The target was the ribosomal processing cysteine protease Prp, from Eubacteriales.

Target sequence: MTHITFFKNSEKEITGFYSAGHAGYAESGSDIICSAISVLTINTINSIEAFTDDKFDVSVNEDEGIVIFKMAMPVSPETSILLKSYELGVSSVAEDNPKYLSISVKEV

Starting minibinder sequence: GKVDEMLADLAALNEKYESGDLDEEDIAMVADFAAIAAAIDDESFFDELIARMRENGLSDDFINAVEKAKKVQGDDEELIKMAKEVVEFFKSR

The two are predicted to dock like this:
């Protein structure tokens, strides 16, 4: 099962996220869901890098399935839209696949 | 508050731990909650969480996992190492 936690400031702006998917839960169907989550995550990070001048830090551990993403402030309107798009996409996957993905929000 | 959801999740996992029912998925979730707390990098969150865990009688093993997370807050590379150490600790129990 994959858990994604979005970090939001008091203005509800997304400032980062934490994602963990643990080995030992790969089943038929879960590979498709893991791939969808990975593509959404990678595309979002690559889009911020390609289309904005915003600064961010990303840390990845493939063996543990951990991704930590944090924006340096300020967050541009373009990055904000990309992060909202990411949240929308993974929230839709979680709604359709509650056994494979859960989404949380943490106020920072 | 900010702490209430994580405290409830950790308390449920702690009950499983004390009854001998903590499985590998549960162990991974303990490590994830500790790592999420550390990634937030908010010392007041840690202090409140640890205090509430003690008030609710959670085991020292769980409190120690969150205290390890506090020590590495703001350092993502160390946070990932800490998460792995937490998993290995609970697997050995």

All structures and binding outcomes here are computed predictions, presumably sensible estimates but not measurements.

## Variant 1: D76Y

The predicted effect of D76Y on binding was detrimental. In the starting design, D76 on the binder's fifth helix hydrogen-bonded to target S59, lay against target I68 and formed a salt bridge with target K70. With tyrosine there, the binder could not be placed reliably on the target. Losing the negative charge opposite the lysine was a plausible cause, as was the added bulk. The starting design remained the parent, the best design so far and the basis for the next mutation.

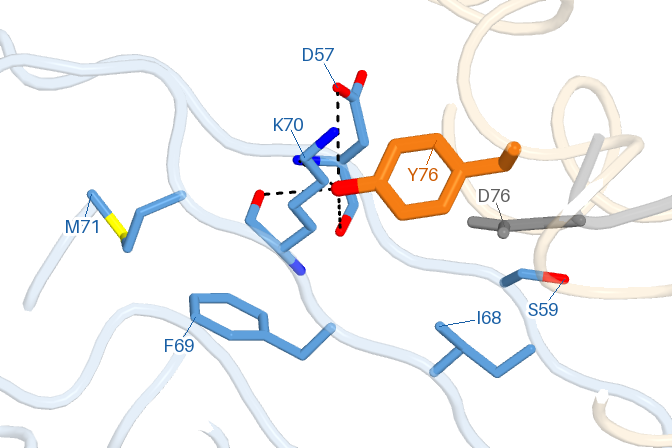
Binder mutation D76Y, with the old side chain in gray, the new one in orange, and target residues including S59, I68 and K70 in blue. Throughout, dashed lines are the polar contacts of just the one model drawn; only those that persist from model to model count as bonds in the text.

## Variant 2: A28Y

The A28Y variant was a keeper, predicted to bind better than the parent. Alanine at this position on the binder's second helix already touched target H22. Tyrosine kept that partner, and the neighboring binder residue M29 gained a contact with target H3. An aromatic ring offers a histidine much more surface than a methyl group does, which may explain the gain. A28Y was carried forward.

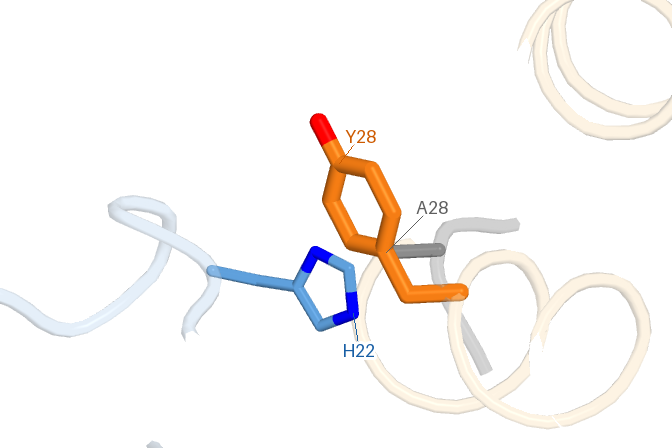
Binder mutation A28Y beside target H22.

## Variant 3: Y28G

Y28G seemed to hurt predicted binding. Where the tyrosine had rested against target H22, glycine made no lasting contact, and a new contact between binder I36 and target F7 did not make up the difference. Glycine has no side chain to pack and also tends to destabilize helices, so either effect could have contributed. Y28 stayed.

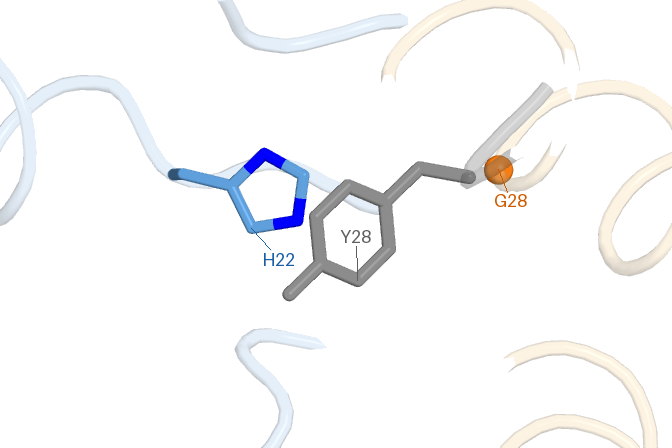
Binder mutation Y28G, shown with target H22.

## Variant 4: D32N

Against the parent, the D32N variant lost heavily on predicted affinity. D32, on the binder's second helix, had hydrogen-bonded to target Y18 and H22 while also leaning on that tyrosine. The asparagine variant had no convincing bound arrangement. Asparagine is nearly the same size as aspartate, but it is neutral and replaces an accepting oxygen with a donor group. The result therefore suggested that charge or hydrogen-bond acceptance mattered here, beyond shape alone.

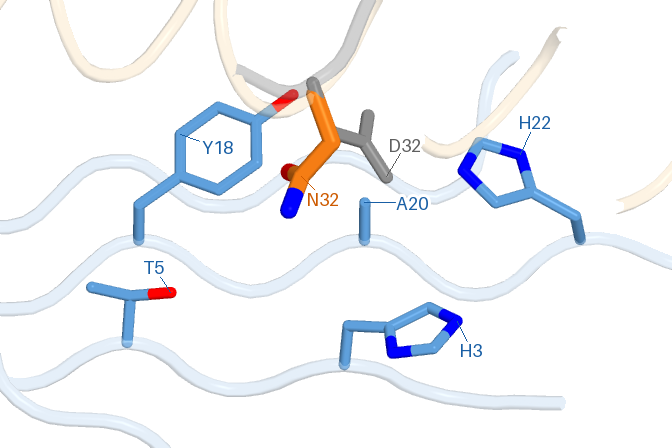
D32N overlaid on the parent's pose, near target Y18 and H22.

## Variant 5: E25D

The effect of E25D on modelled binding was neutral. Glutamate on the binder's second helix had reached target Y25, whereas aspartate, with the same charge but one methylene less, found no regular partner. Binder K2 also lost its contact with target V108. Neither contact appeared to contribute much, a reminder that touching the target does not make a residue important. The parent kept E25.

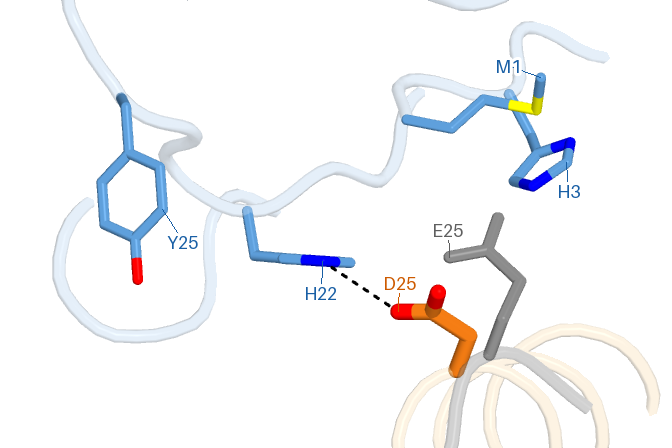
Binder mutation E25D with target M1, H3, H22 and Y25.

## Variant 6: M29E

The M29E variant was dropped, with far worse predicted binding. M29, on the binder's second helix, had settled against target H3 when Y28 was introduced. With glutamate, the geometry of the complex became uncertain. The mutation replaced a flexible, nonpolar side chain with a charge that is costly to shield from water, and placed it about a turn from binder D32. Lost packing and charge repulsion were both possible reasons.

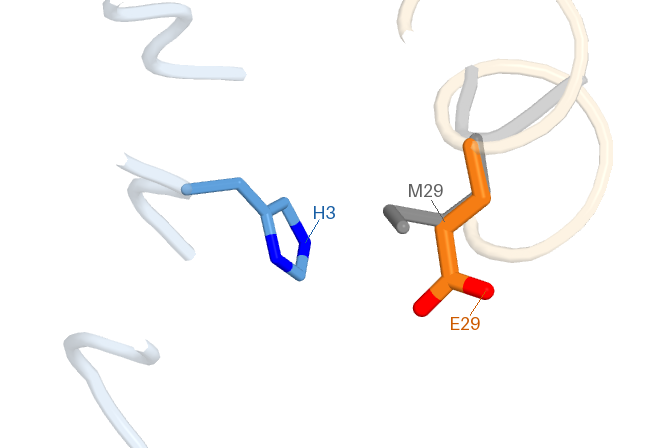
M29E superimposed on the parent's pose, beside target H3.

## Variant 7: D9N

D9N appeared to damage predicted binding severely. In the parent, D9 on the binder's first helix formed a salt bridge with target K106. Once it became asparagine, no dependable binding mode emerged. An amide can still hydrogen-bond to lysine but cannot balance its charge, so the ion pair was probably what mattered. D9 was retained.

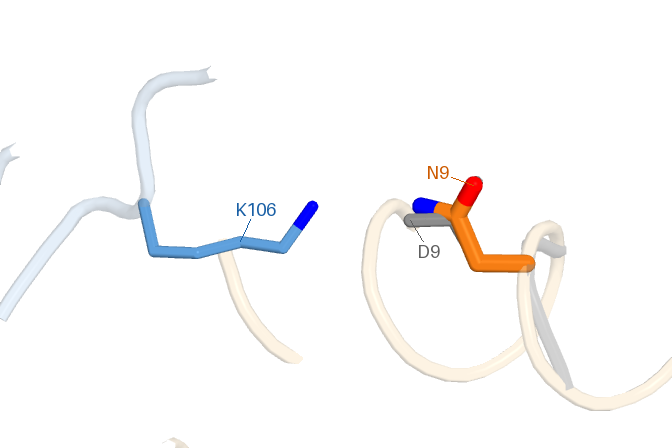
D9N laid over the parent's pose, next to target K106.

## Variant 8: I36Y

The I36Y variant fell far behind the parent on computed affinity. Isoleucine on the binder's second helix had nestled against T5 and Y18, both on target strands, but the tyrosine variant could not be docked with confidence. Tyrosine is longer, flatter and more polar than isoleucine, and it may not have fitted between the helix and the strands. I36 stayed.

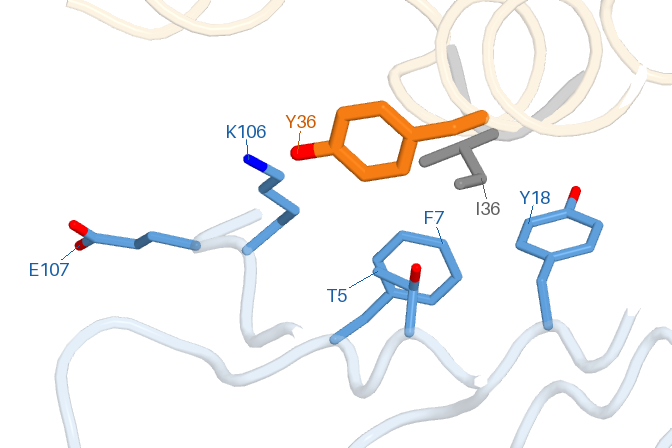
Binder mutation I36Y among target residues including T5, F7 and Y18.

## Variant 9: K84F

The computed effect of K84F on binding was strongly detrimental. K84, on the binder's fifth helix, had lain alongside E64 in a target loop, and phenylalanine left the binder's placement unresolved. Although the lysine had shown no salt bridge, a flexible, positive side chain presumably suited this acidic neighbor better than a rigid, hydrophobic ring. The mutation was discarded.

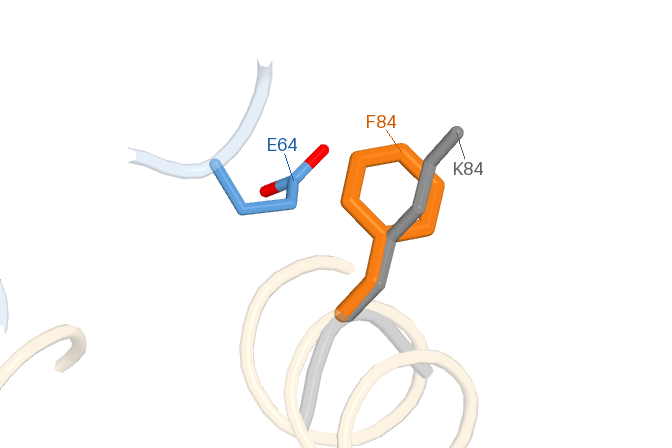
K84F overlaid on the parent's pose, with target E64.

## Variant 10: D32M

The D32M variant was set aside, as it was expected to bind far worse. Methionine could not reproduce the aspartate's hydrogen bonds to target Y18 and H22, and no trustworthy complex was obtained. Because methionine adapts readily to different spaces, the result hinted that simply filling this site was insufficient.

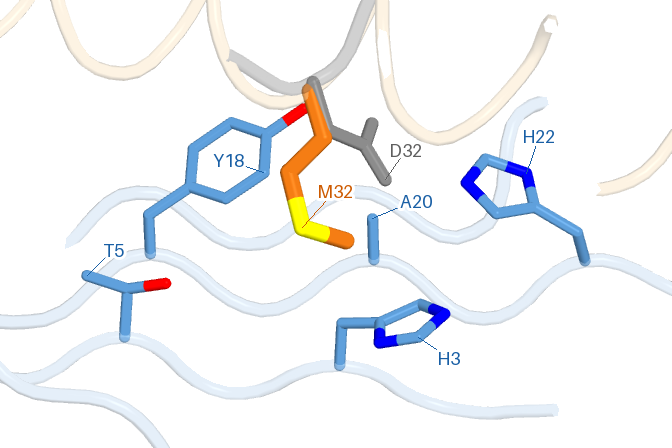
D32M placed on the parent's pose, near target Y18, A20 and H22.

## Variant 11: D32L

D32L looked very harmful to modelled binding. Leucine branches at the same carbon as aspartate, but it offers methyl groups where the parent presented oxygens to target Y18 and H22. The binder again lacked a well-defined position. Together with asparagine and methionine, this pointed to a need for the carboxylate itself, and D32 stayed.

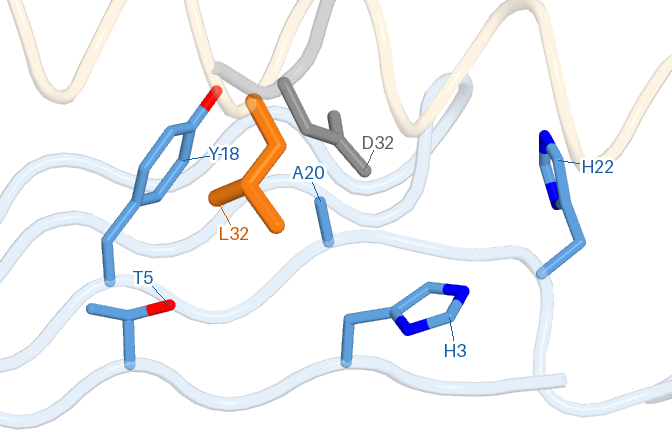
Binder mutation D32L with target residues including T5, Y18 and H22.

## Variant 12: D23H

Compared with the parent, the D23H variant lost by a wide margin on predicted affinity. D23 sat in a binder loop and had no persistent contact with the target, yet histidine there left the binding mode in doubt. The contacts did not explain this result. An effect on the loop's shape or the binder's charge was conceivable, and the parent was unchanged.

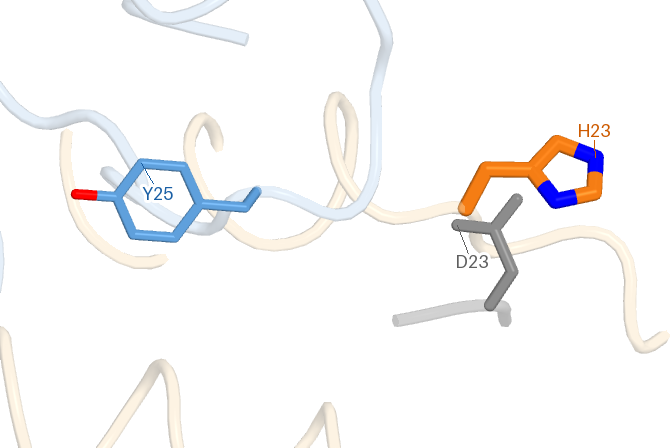
Binder mutation D23H, shown with target Y25.

## Variant 13: I80F

The effect of I80F on predicted binding was strongly favorable. Isoleucine on the binder's fifth helix had contacted target N61, I66 and I68. Phenylalanine held on to these and extended to target S59 and V60, although binder K2 lost touch with target V108. The broad ring probably covered this strand surface more fully, burying the target's isoleucines along with adjacent parts of the sheet. I80F joined A28Y in the new parent.

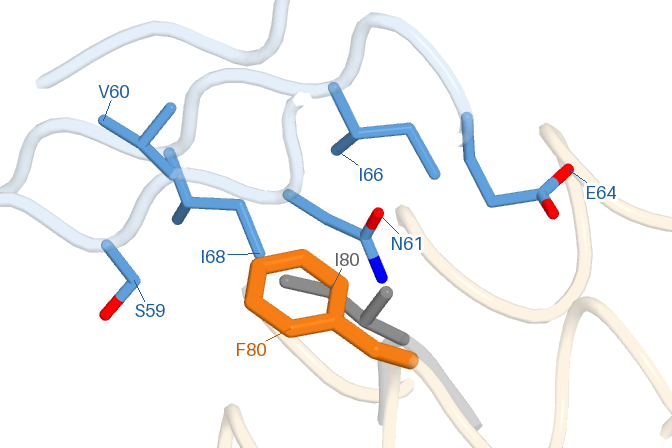
Binder mutation I80F with target residues including S59, V60, N61, I66 and I68.

## Variant 14: E5S

The E5S variant was kept, with better predicted binding. Glutamate on the binder's first helix had formed a salt bridge with target K106. Serine instead hydrogen-bonded to that residue and sat snugly against it, while binder D32 gained packing against target H22. A short polar side chain may have allowed a closer fit, with binder D9 still available to balance the lysine's charge. The parent now carried E5S as well.

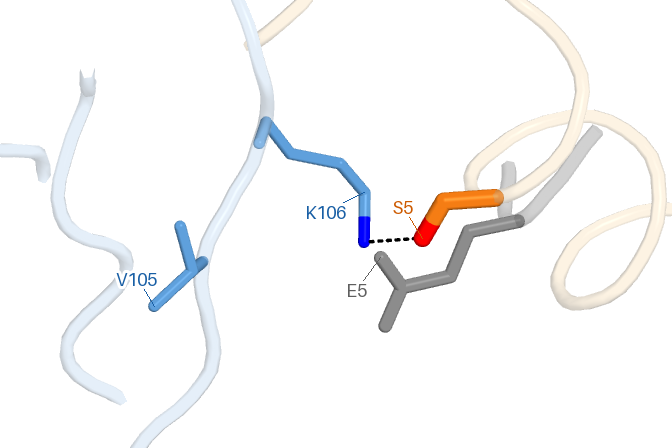
Binder mutation E5S beside target V105 and K106.

## Variant 15: F80W

F80W seemed to weaken computed binding greatly. Tryptophan still lay against target S59, N61, I66 and I68, but it no longer reached target V60 as phenylalanine had. That small change in contacts hardly accounted for so large a loss. The fused rings may have fitted less closely, which would put the best size tried here between isoleucine and tryptophan. F80 remained.

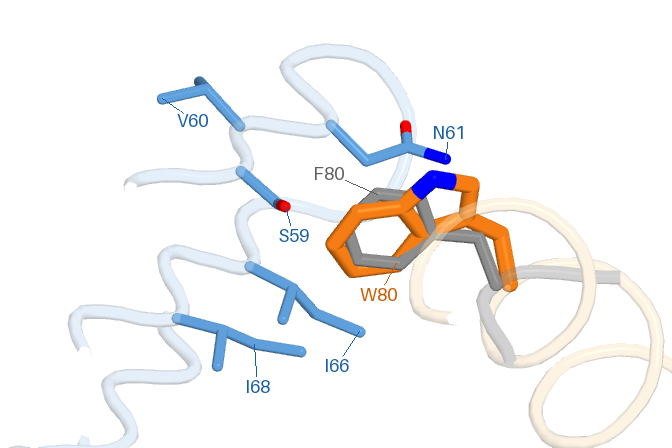
Binder mutation F80W with target S59, V60, N61, I66 and I68.

## Variant 16: S5N

The S5N variant trailed the parent badly on expected affinity. Serine's hydrogen bond and close packing with target K106 gave way to a glancing contact, and a backbone hydrogen bond between binder A39 and target K70 disappeared. Asparagine apparently offered neither the compact fit of serine nor the charge of glutamate, so polarity alone did not seem to suffice. S5 was retained.

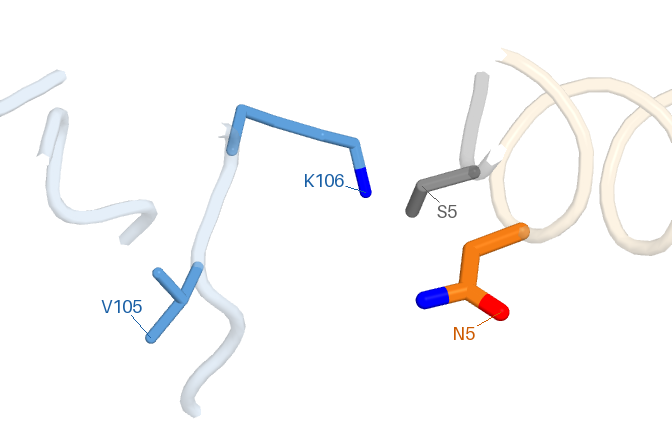
Binder mutation S5N near target V105 and K106.

## Variant 17: D32Y

The modelled effect of D32Y on binding was severely detrimental. In this parent, aspartate both hydrogen-bonded to and pressed against target Y18 and H22, whereas the tyrosine variant yielded no reliable complex. Tyrosine has a hydrogen-bonding hydroxyl, but it is uncharged and sits at the far end of a bulky ring. Like the other replacements here, it probably could not stand in for a short carboxylate, and it was dropped.

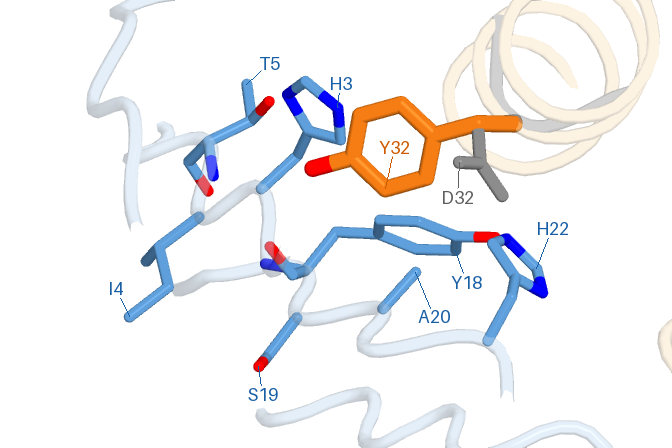
D32Y superimposed on the parent's pose, among target residues including H3, Y18 and H22.

## Variant 18: K84R

The K84R variant brought no real gain or loss in predicted binding. Lysine only grazed target E64 in this parent, while arginine lay against it and formed a salt bridge. Ion pairs exposed to water often yield little net benefit, which may have been the case here. Unlike phenylalanine, arginine preserved the positive charge and was tolerated, but the parent kept K84.

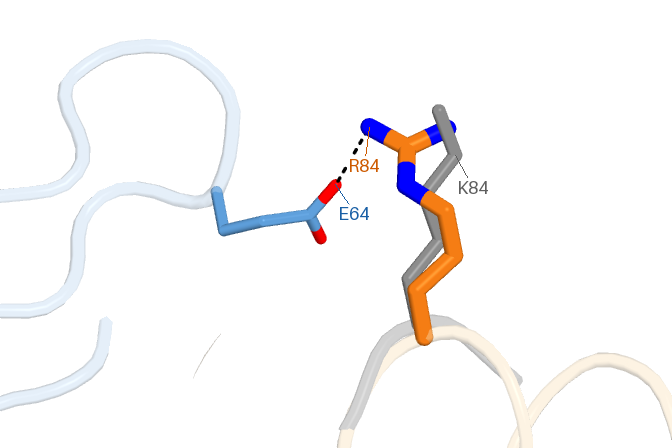
Binder mutation K84R beside target E64.

## Variant 19: A83H

A83H appeared to help predicted binding. Alanine on the binder's fifth helix had made no sustained contact with the target, whereas histidine reached target I66. Sitting about one helical turn from binder F80, which also touched that isoleucine, the new ring probably extended the same packed patch. A83H was kept.

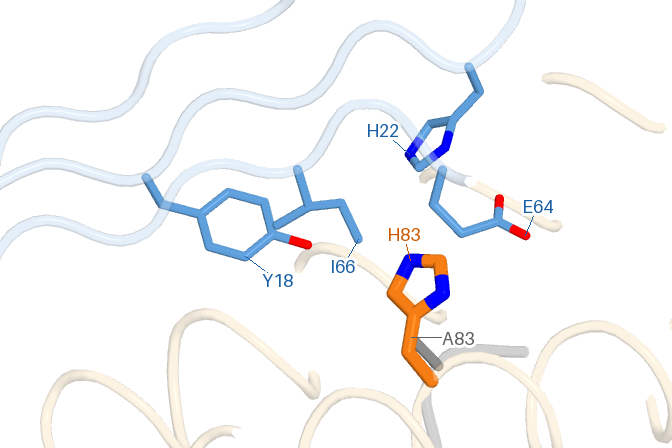
Binder mutation A83H with target residues including E64 and I66.

## The best design and what the target favored

The best design overall combined E5S, A28Y, I80F and A83H. It was predicted to bind far better than the starting design, and its interface was modelled with confidence.

Final sequence: GKVDSMLADLAALNEKYESGDLDEEDIYMVADFAAIAAAIDDESFFDELIARMRENGLSDDFINAVEKAKKVQGDDEELFKMHKEVVEFFKSR

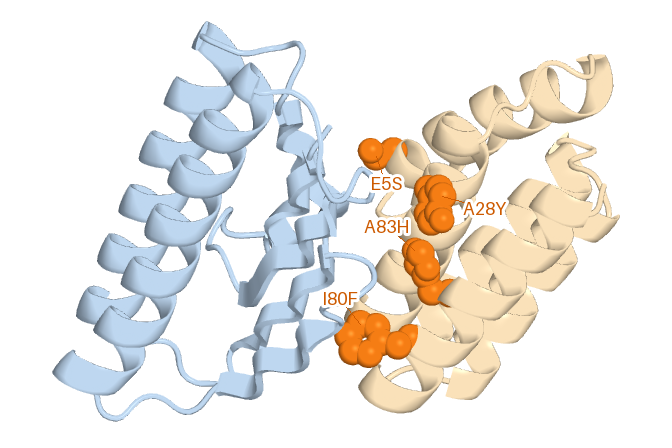
The whole final complex, with the target in pale blue, the binder in pale orange and side chains that differ from the start as orange spheres.

On the binder's second helix, the predictions favored aspartate at position 32, hydrogen-bonded to target Y18 and H22. Around it they favored packing side chains: an aromatic ring at 28 against target H22, methionine at 29 against target H3, and isoleucine at 36 against target T5 and Y18.

On the fifth helix, they favored phenylalanine at 80 across the target surface around V60, I66 and I68, with histidine at 83 beside it. Complementary charges flanked this patch, with aspartate at 76 facing target K70 and either lysine or arginine at 84 near target E64. On the first helix, target K106 was best served by a small serine at 5 together with an acidic residue at 9.

The predictions argued against removing the charge from binder D9, D32, D76 or K84, and against histidine in place of loop residue D23, despite its lack of a regular target contact. They also disfavored glycine at binder position 28, glutamate at 29, and the larger asparagine at 5, tyrosine at 36 and tryptophan at 80. Added bulk was favored where it appeared to match the available target surface while leaving the binder's key aspartates in place.